Engineer: The target is the CipC-like antibiotic response protein from Dikarya.

Target sequence: MGFFDHKSEESQKWQEFNEIQEGGYEPERHKAKISHELISGAAAFEAAKAWEDHKKKNGEPENHARAKEIAAGFAGAFVDRMVETHGLDFIDQEKTKRDARKRVEEAIDENGY

Starting minibinder: PSFKDLSEEEQVRVILEELTQEYERVKQKPGYSEKGLKIAEKIFHETAREARELIEELEEEQQ

Structure prediction before any mutation:
């Protein structure tokens, strides 16, 4: 259960982890949609938390689009972390990242950024 | 047992419980902005509802 608590001290490096490509999808993705939706939601939630920490450290973003860019970066990184932590190599990671980013971006749009 | 050894339903339940515990911590965290709380709350409730619907579907499919 403590994987969220320990990541905050390592988080400075993981924001730039998007360059590393991961392979190894399960070819049989019959159940990938099920895990993908939950992982996308959880990653979006963690991105919202990280976004709050970023604002406290760096101030409000310059504009709406910048806020969404920062939060989306967190969402992608948290998908990678959840896949690694829970051994979810079988899901469609690209789709999961796209959906996590979209979810946090939409929440930002709805709540006045 | 390792997370990957759990059934798909059990995996969903574990993630839902972890998410719920983390959301309770967010509500207690000092300095979390009102807008940030609303964003986190919206995403949590949407995700939790999806997880519960998924559990119901998985239970039906396992019959």
């Amino acid at each position: 259960m403590g994987f969220f608590d320990h990541k905050s001290e390592e988080s400075q490096k993981w924001q730039e982890f998007n360059e590393i490509q991961e392979g190894g999808y399960e070819p049989e993705r019959h159940k990938a949609k099920i895990s993908h939706e939950l992982i996308s939601g959880a990653a979006a939630f963690e991105a919202a938390k990280a976004w709050e920490d970023h604002k406290k450290k760096n101030g409000e973003p310059e504009n709406h689009a910048r806020a969404k860019e920062i939060a989306a970066g967190f969402a992608g990184a948290f998908v990678d972390r959840m896949v690694e932590t829970h051994g979810l190599d079988f899901i469609d990671q690209e789709k999961t990242k796209r959906d996590a980013r979209k979810r946090v971006e939409e929440a930002i749009d709805e709540n006045g950024y | 047992p390792s997370f990957k050894d759990l059934s798909e339903e059990e995996q969903v339940r574990v993630i839902l419980e972890e998410l719920t515990q983390e959301y309770e911590r967010v509500k207690q965290k000092p300095g979390y902005s009102e807008k940030g709380l609303k964003i986190a709350e919206k995403i949590f409730h949407e995700t939790a509802r999806e997880a519960r619907e998924l559990i119901e579907e998985l239970e039906e499919e396992q019959q």

Analyst: Every structure and binding outcome here is a computed prediction, not a measurement.

Engineer: Binder E22 touches target F45 and salt-bridges K49, but lies near the negative E46. Binder G36 hydrogen-bonds to target E52 through its backbone. Does the design bind better with E22->D + G36->Y?

Analyst: Yes, it is predicted far better and becomes the incumbent, the design to build on. Y36, in the second helix, rests against target A48, K49 and E52, probably covering surface that glycine leaves bare. D22 only stays near E46. Either change may contribute.

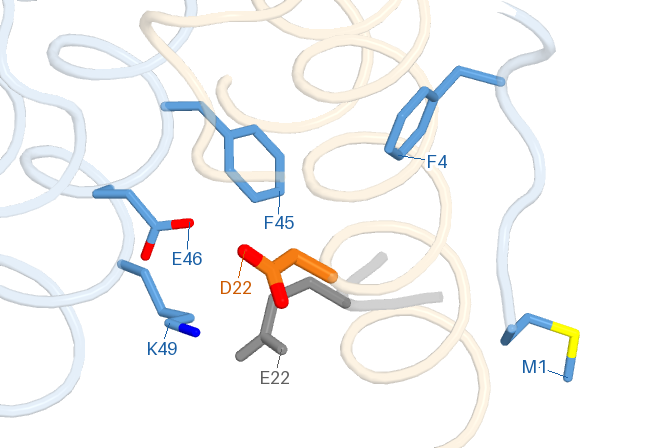
Binder E22->D (old side chain gray, new orange) beside target F45, E46 and K49 (blue). Dashes in these pictures mark polar contacts in a single prediction; a bond that most other predictions lack is treated as absent in the text.

Engineer: Y36->E + E50->M replaces that tyrosine and a glutamate paired with target R103. Is this variant predicted to be the better binder?

Analyst: No, predicted far worse. E36 pairs with target K55 but leaves A48 and K49, while M50 trades target R103 for E37 and L38. The new contacts apparently cannot replace the old.

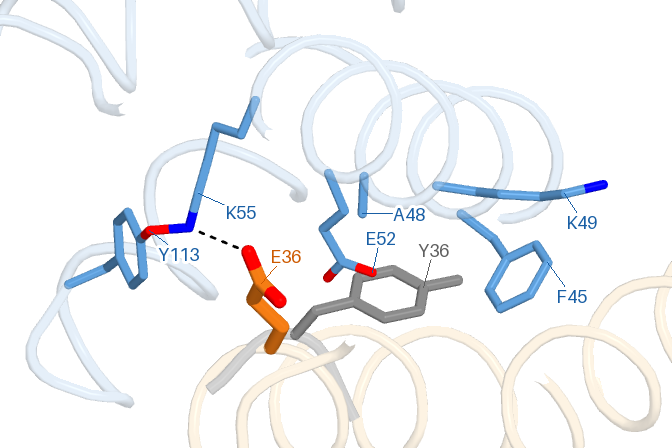
Binder Y36->E beside target A48, K49, E52 and K55.

Engineer: Binder E8, in the first helix, touches target H30. Is binding lost with E8->P + Y36->G?

Analyst: Yes, predicted binding declines. P8 still touches H30, while G36 offers only a backbone bond to target E52. Losing the ring is a likely cost, though proline may also disturb the helix.

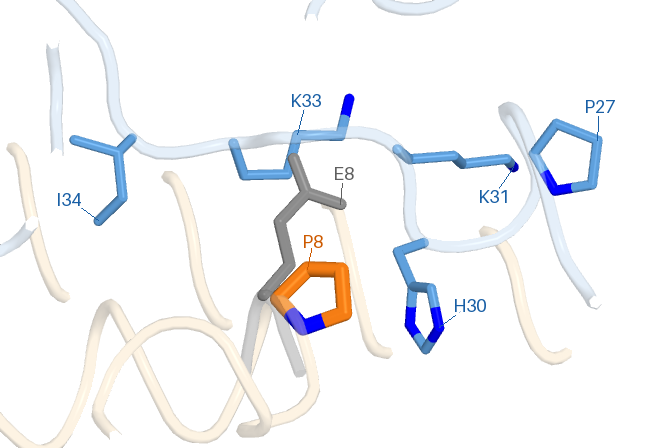
Binder E8->P beside target H30, K31 and I34.

Engineer: Binder loop residue Y32 touches target E52, and binder F44 touches target F45. Does Y32->F + F44->Y raise, lower or preserve binding?

Analyst: It preserves predicted binding, and the incumbent stays. Both rings keep their partners, suggesting that a hydroxyl matters little at either site.

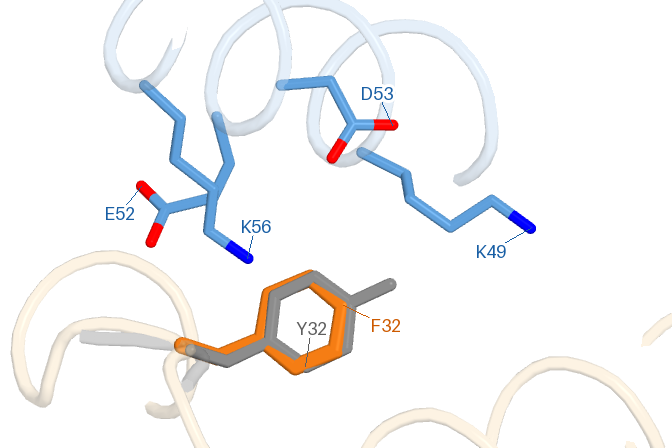
Binder Y32->F beside target K49, E52 and D53.

Engineer: Y23->F + Y36->G alters a ring touching target F45 and removes the one over A48, K49 and E52. Should it be avoided?

Analyst: Yes, computed binding drops sharply. F23 still meets F45, and G36 keeps only its backbone bond. The contacts don't explain why this loss exceeds the previous one with glycine.

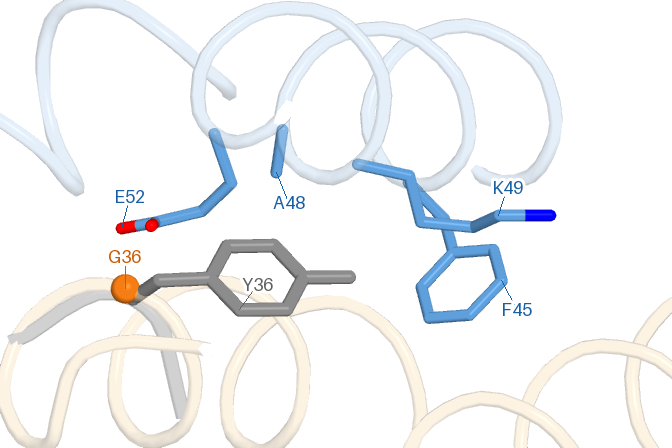
Binder Y36->G beside target A48, K49 and E52.

Engineer: Binder P1 has no lasting target contact. Does the design bind better with P1->Q + Y36->G?

Analyst: No, it is predicted worse. Q1 also has no lasting contact, and G36 only grazes target E52. This points more directly to the value of the tyrosine's packing.

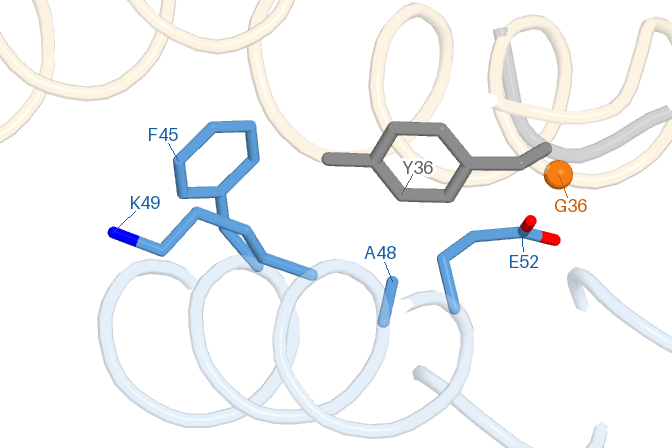
Binder Y36->G with target F45, A48, K49 and E52.

Engineer: Binder L19 touches target F45, while binder T47 rests on target G41 and hydrogen-bonds to R103. Is L19->F + T47->S predicted to be the better binder?

Analyst: No, predicted worse. F19 adds target G41 and A42, but S47 loses the hydrogen bond, and binder F44 leaves F45. The bigger ring may crowd its neighbors, or serine may be too small.

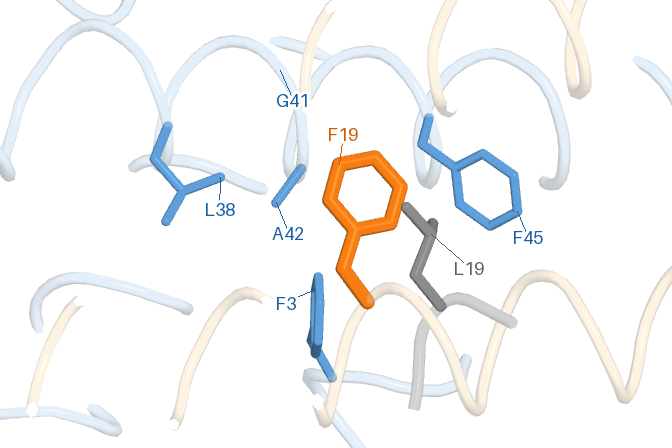
Binder L19->F beside target G41, A42 and F45.

Engineer: Binder I15 contacts target L38, and binder I39 sits against target A107, I108 and N111. Is binding lost with I15->M + I39->H?

Analyst: Yes, modelled binding falls steeply. Yet those contacts persist, M15 adds the target's own I39, and H39 bonds to target G112's backbone. Burying polar histidine in a largely nonpolar spot may be costly, as may ordering a flexible methionine.

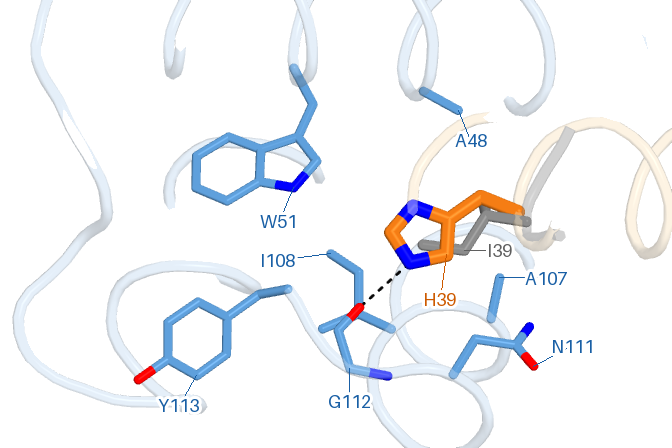
Binder I39->H beside target A107, I108, N111 and G112.

Engineer: Binder D22 lies near target E46, and binder E61 brushes target H30. Does D22->V + E61->D raise, lower or preserve binding?

Analyst: It lowers predicted binding. V22 removes the like-charge pairing and meets target F45 and K49, while D61 has no stable contact. These contacts don't readily explain the decline.

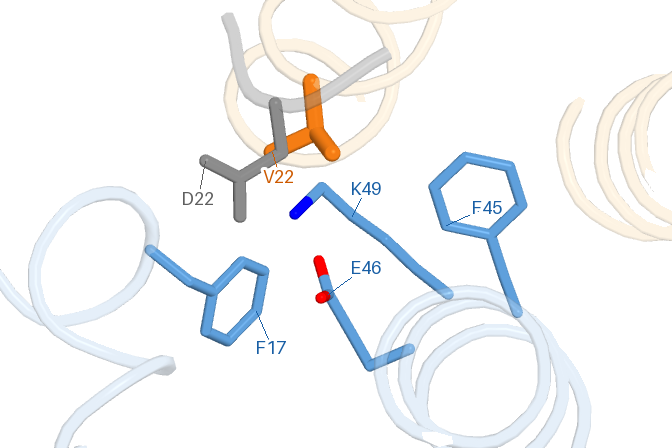
Binder D22->V beside target F45, E46 and K49.

Engineer: Binder K42 touches target A107 and salt-bridges E110, while binder L54 touches target I34. Should K42->A + L54->K be avoided?

Analyst: Not necessarily; it is predicted neutral, and the incumbent stays. Those contacts go, but the binder shifts, and its F3 and I15 reach the target's F3, which may compensate.

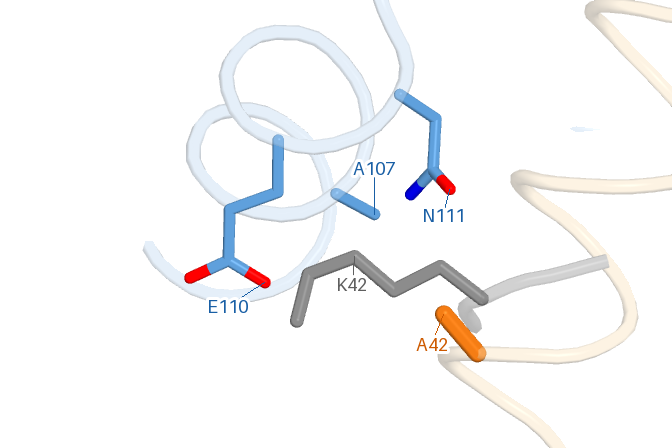
Binder K42->A beside target A107, E110 and N111.

Engineer: Binder E8 and V12 touch target H30 and L38, respectively. Does the design bind better with E8->D + V12->A?

Analyst: Yes, it is predicted better and becomes the incumbent. D8 keeps H30, adds target I34 and salt-bridges K31, while A12 hardly reaches L38. The shorter acid may place its charge better, and alanine may make room, but their effects aren't separated.

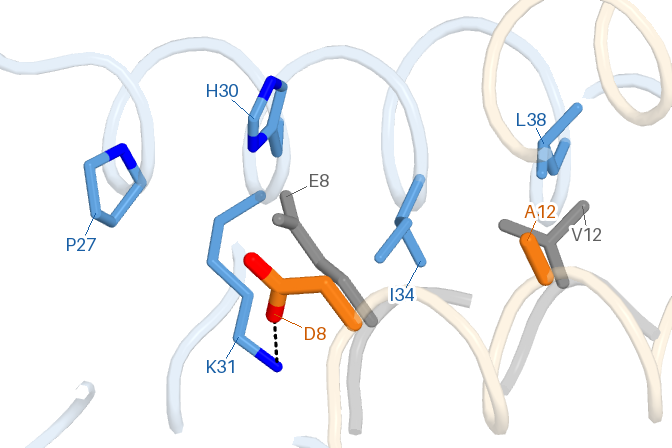
Binder E8->D + V12->A beside target H30, K31, I34 and L38.

Engineer: Binder F3 lies against target H86 and L88. Binder K35 touches target Y113 and bonds to G112's backbone. Is F3->R + K35->E predicted to be the better binder?

Analyst: No, predicted far worse. The binder shifts, R3 leaves both partners, and E35 keeps only Y113. Arginine probably suits the ring's patch poorly, and glutamate cannot donate lysine's hydrogen bond.

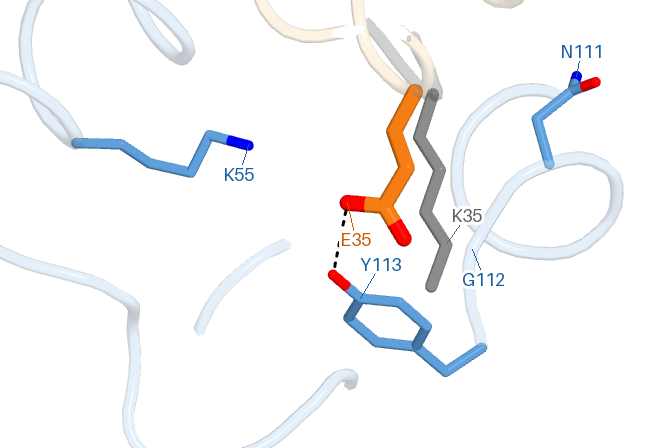
Binder K35->E beside target G112 and Y113.

Engineer: Binder Y36 covers target A48, K49 and E52, and binder L58 touches target H30. Is binding lost with Y36->F + L58->S?

Analyst: Yes, predicted binding declines greatly. F36 keeps the same partners, but S58 loses H30, and binder D8 leaves target I34. Serine may loosen the second helix's far end, though the missing tyrosine hydroxyl could also matter.

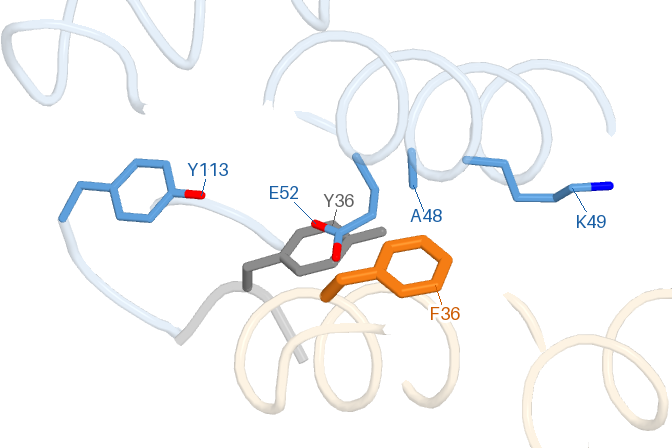
Binder Y36->F beside target A48, K49 and E52.

Engineer: Y32->F + K42->S alters the ring on target E52 and the lysine paired with target E110. Does it raise, lower or preserve binding?

Analyst: It preserves computed binding, leaving the incumbent in place. F32 keeps E52, and S42 loses the salt bridge. That bridge again looks dispensable, perhaps because water competes for its charges.

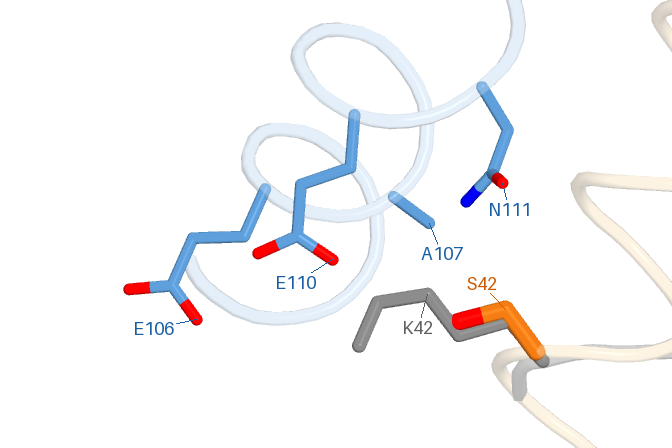
Binder K42->S beside target A107, E110 and N111.

Engineer: D8->L + Y36->G replaces the acid paired with target K31 and the ring over A48, K49 and E52. Should it be avoided?

Analyst: Yes, predicted binding drops. L8 touches K31 but offers it no charge, and G36 only skims target E52 and K55. Both losses plausibly contribute.

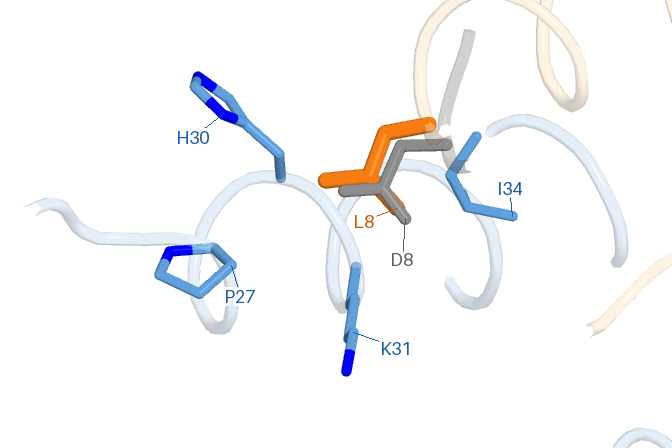
Binder D8->L beside target H30, K31 and I34.

Engineer: Binder L19 touches target F45. Binder E50 salt-bridges target R103 while lying against the negative E37. Does the design bind better with L19->F + E50->A?

Analyst: No, it is predicted far worse. The binder shifts, F19 adds target A42, and A50 loses R103. That bridge may be worth the repulsion from E37, or the bulkier ring may unseat the helices.

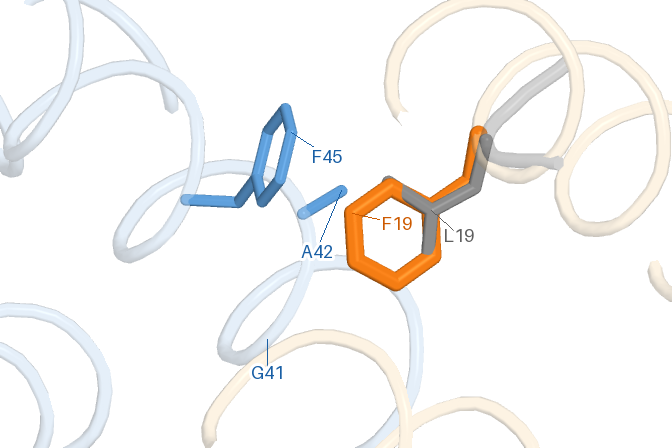
Binder L19->F beside target G41, A42 and F45, with the old binder overlaid on the new pose.

Engineer: Binder D8 pairs with target K31, and binder loop residue S33 hydrogen-bonds to target E52. Is D8->N + S33->T predicted to be the better binder?

Analyst: No, predicted worse. T33 keeps its bonds, while N8 bonds to target I34's backbone but loses the salt bridge. The missing charge is a likely cause, though binder L54 and E61 also lose contacts.

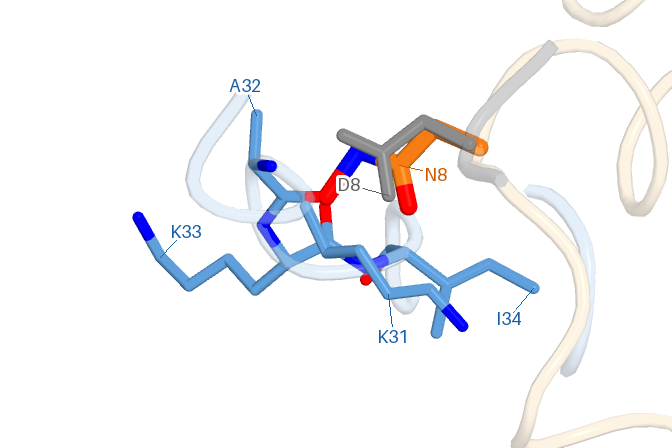
Binder D8->N beside target K31 and I34, with the old binder overlaid on the new pose.

Engineer: Binder E10 has no stable target contact, and binder V14 touches target F3. Is binding lost with E10->D + V14->T?

Analyst: No, predicted binding is preserved, and the incumbent stays. Neither new residue holds a contact, so valine's seems to matter little.

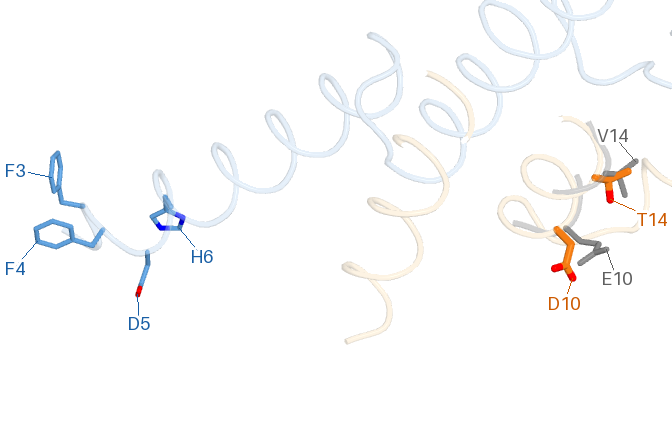
Binder E10->D + V14->T with target F3, F4, D5 and H6.

Engineer: Which design is best overall?

Analyst: The one carrying E8->D + V12->A + E22->D + G36->Y, predicted to bind far better than the start: PSFKDLSDEEQARVILEELTQDYERVKQKPGYSEKYLKIAEKIFHETAREARELIEELEEEQQ

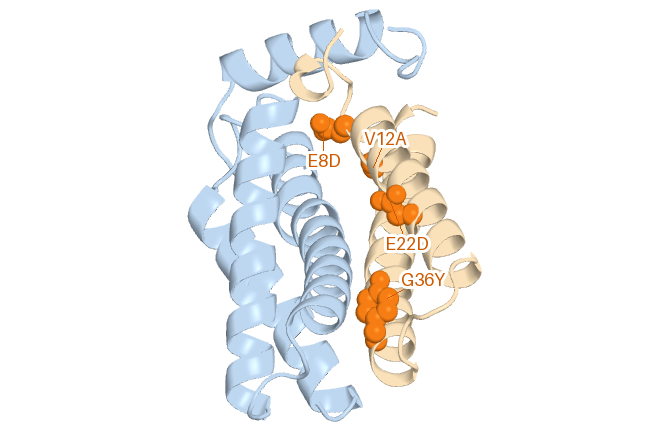
The final complex, with the target pale blue, the binder pale orange and the changed side chains as orange spheres.

Engineer: What does this target want from a binder?

Analyst: The predictions favor tyrosine at binder position 36, covering target A48, K49 and E52, and aspartate at 8, paired with target K31. Binder L19, Y23, I43 and F44 form a hydrophobic core around target F45. Around it, they favor keeping binder F3 on target H86 and L88, nonpolar I39 on target A107 and I108, T47 and E50 on target R103, and L58 on target H30. Binder positions 10, 14 and 42 look tolerant, and either ring tried serves at 32 and 44.

They disfavor replacing Y36, removing the charge at 8 or 50, phenylalanine at 19 and histidine at 39. Because the changes come in pairs, each single-position preference remains an inference.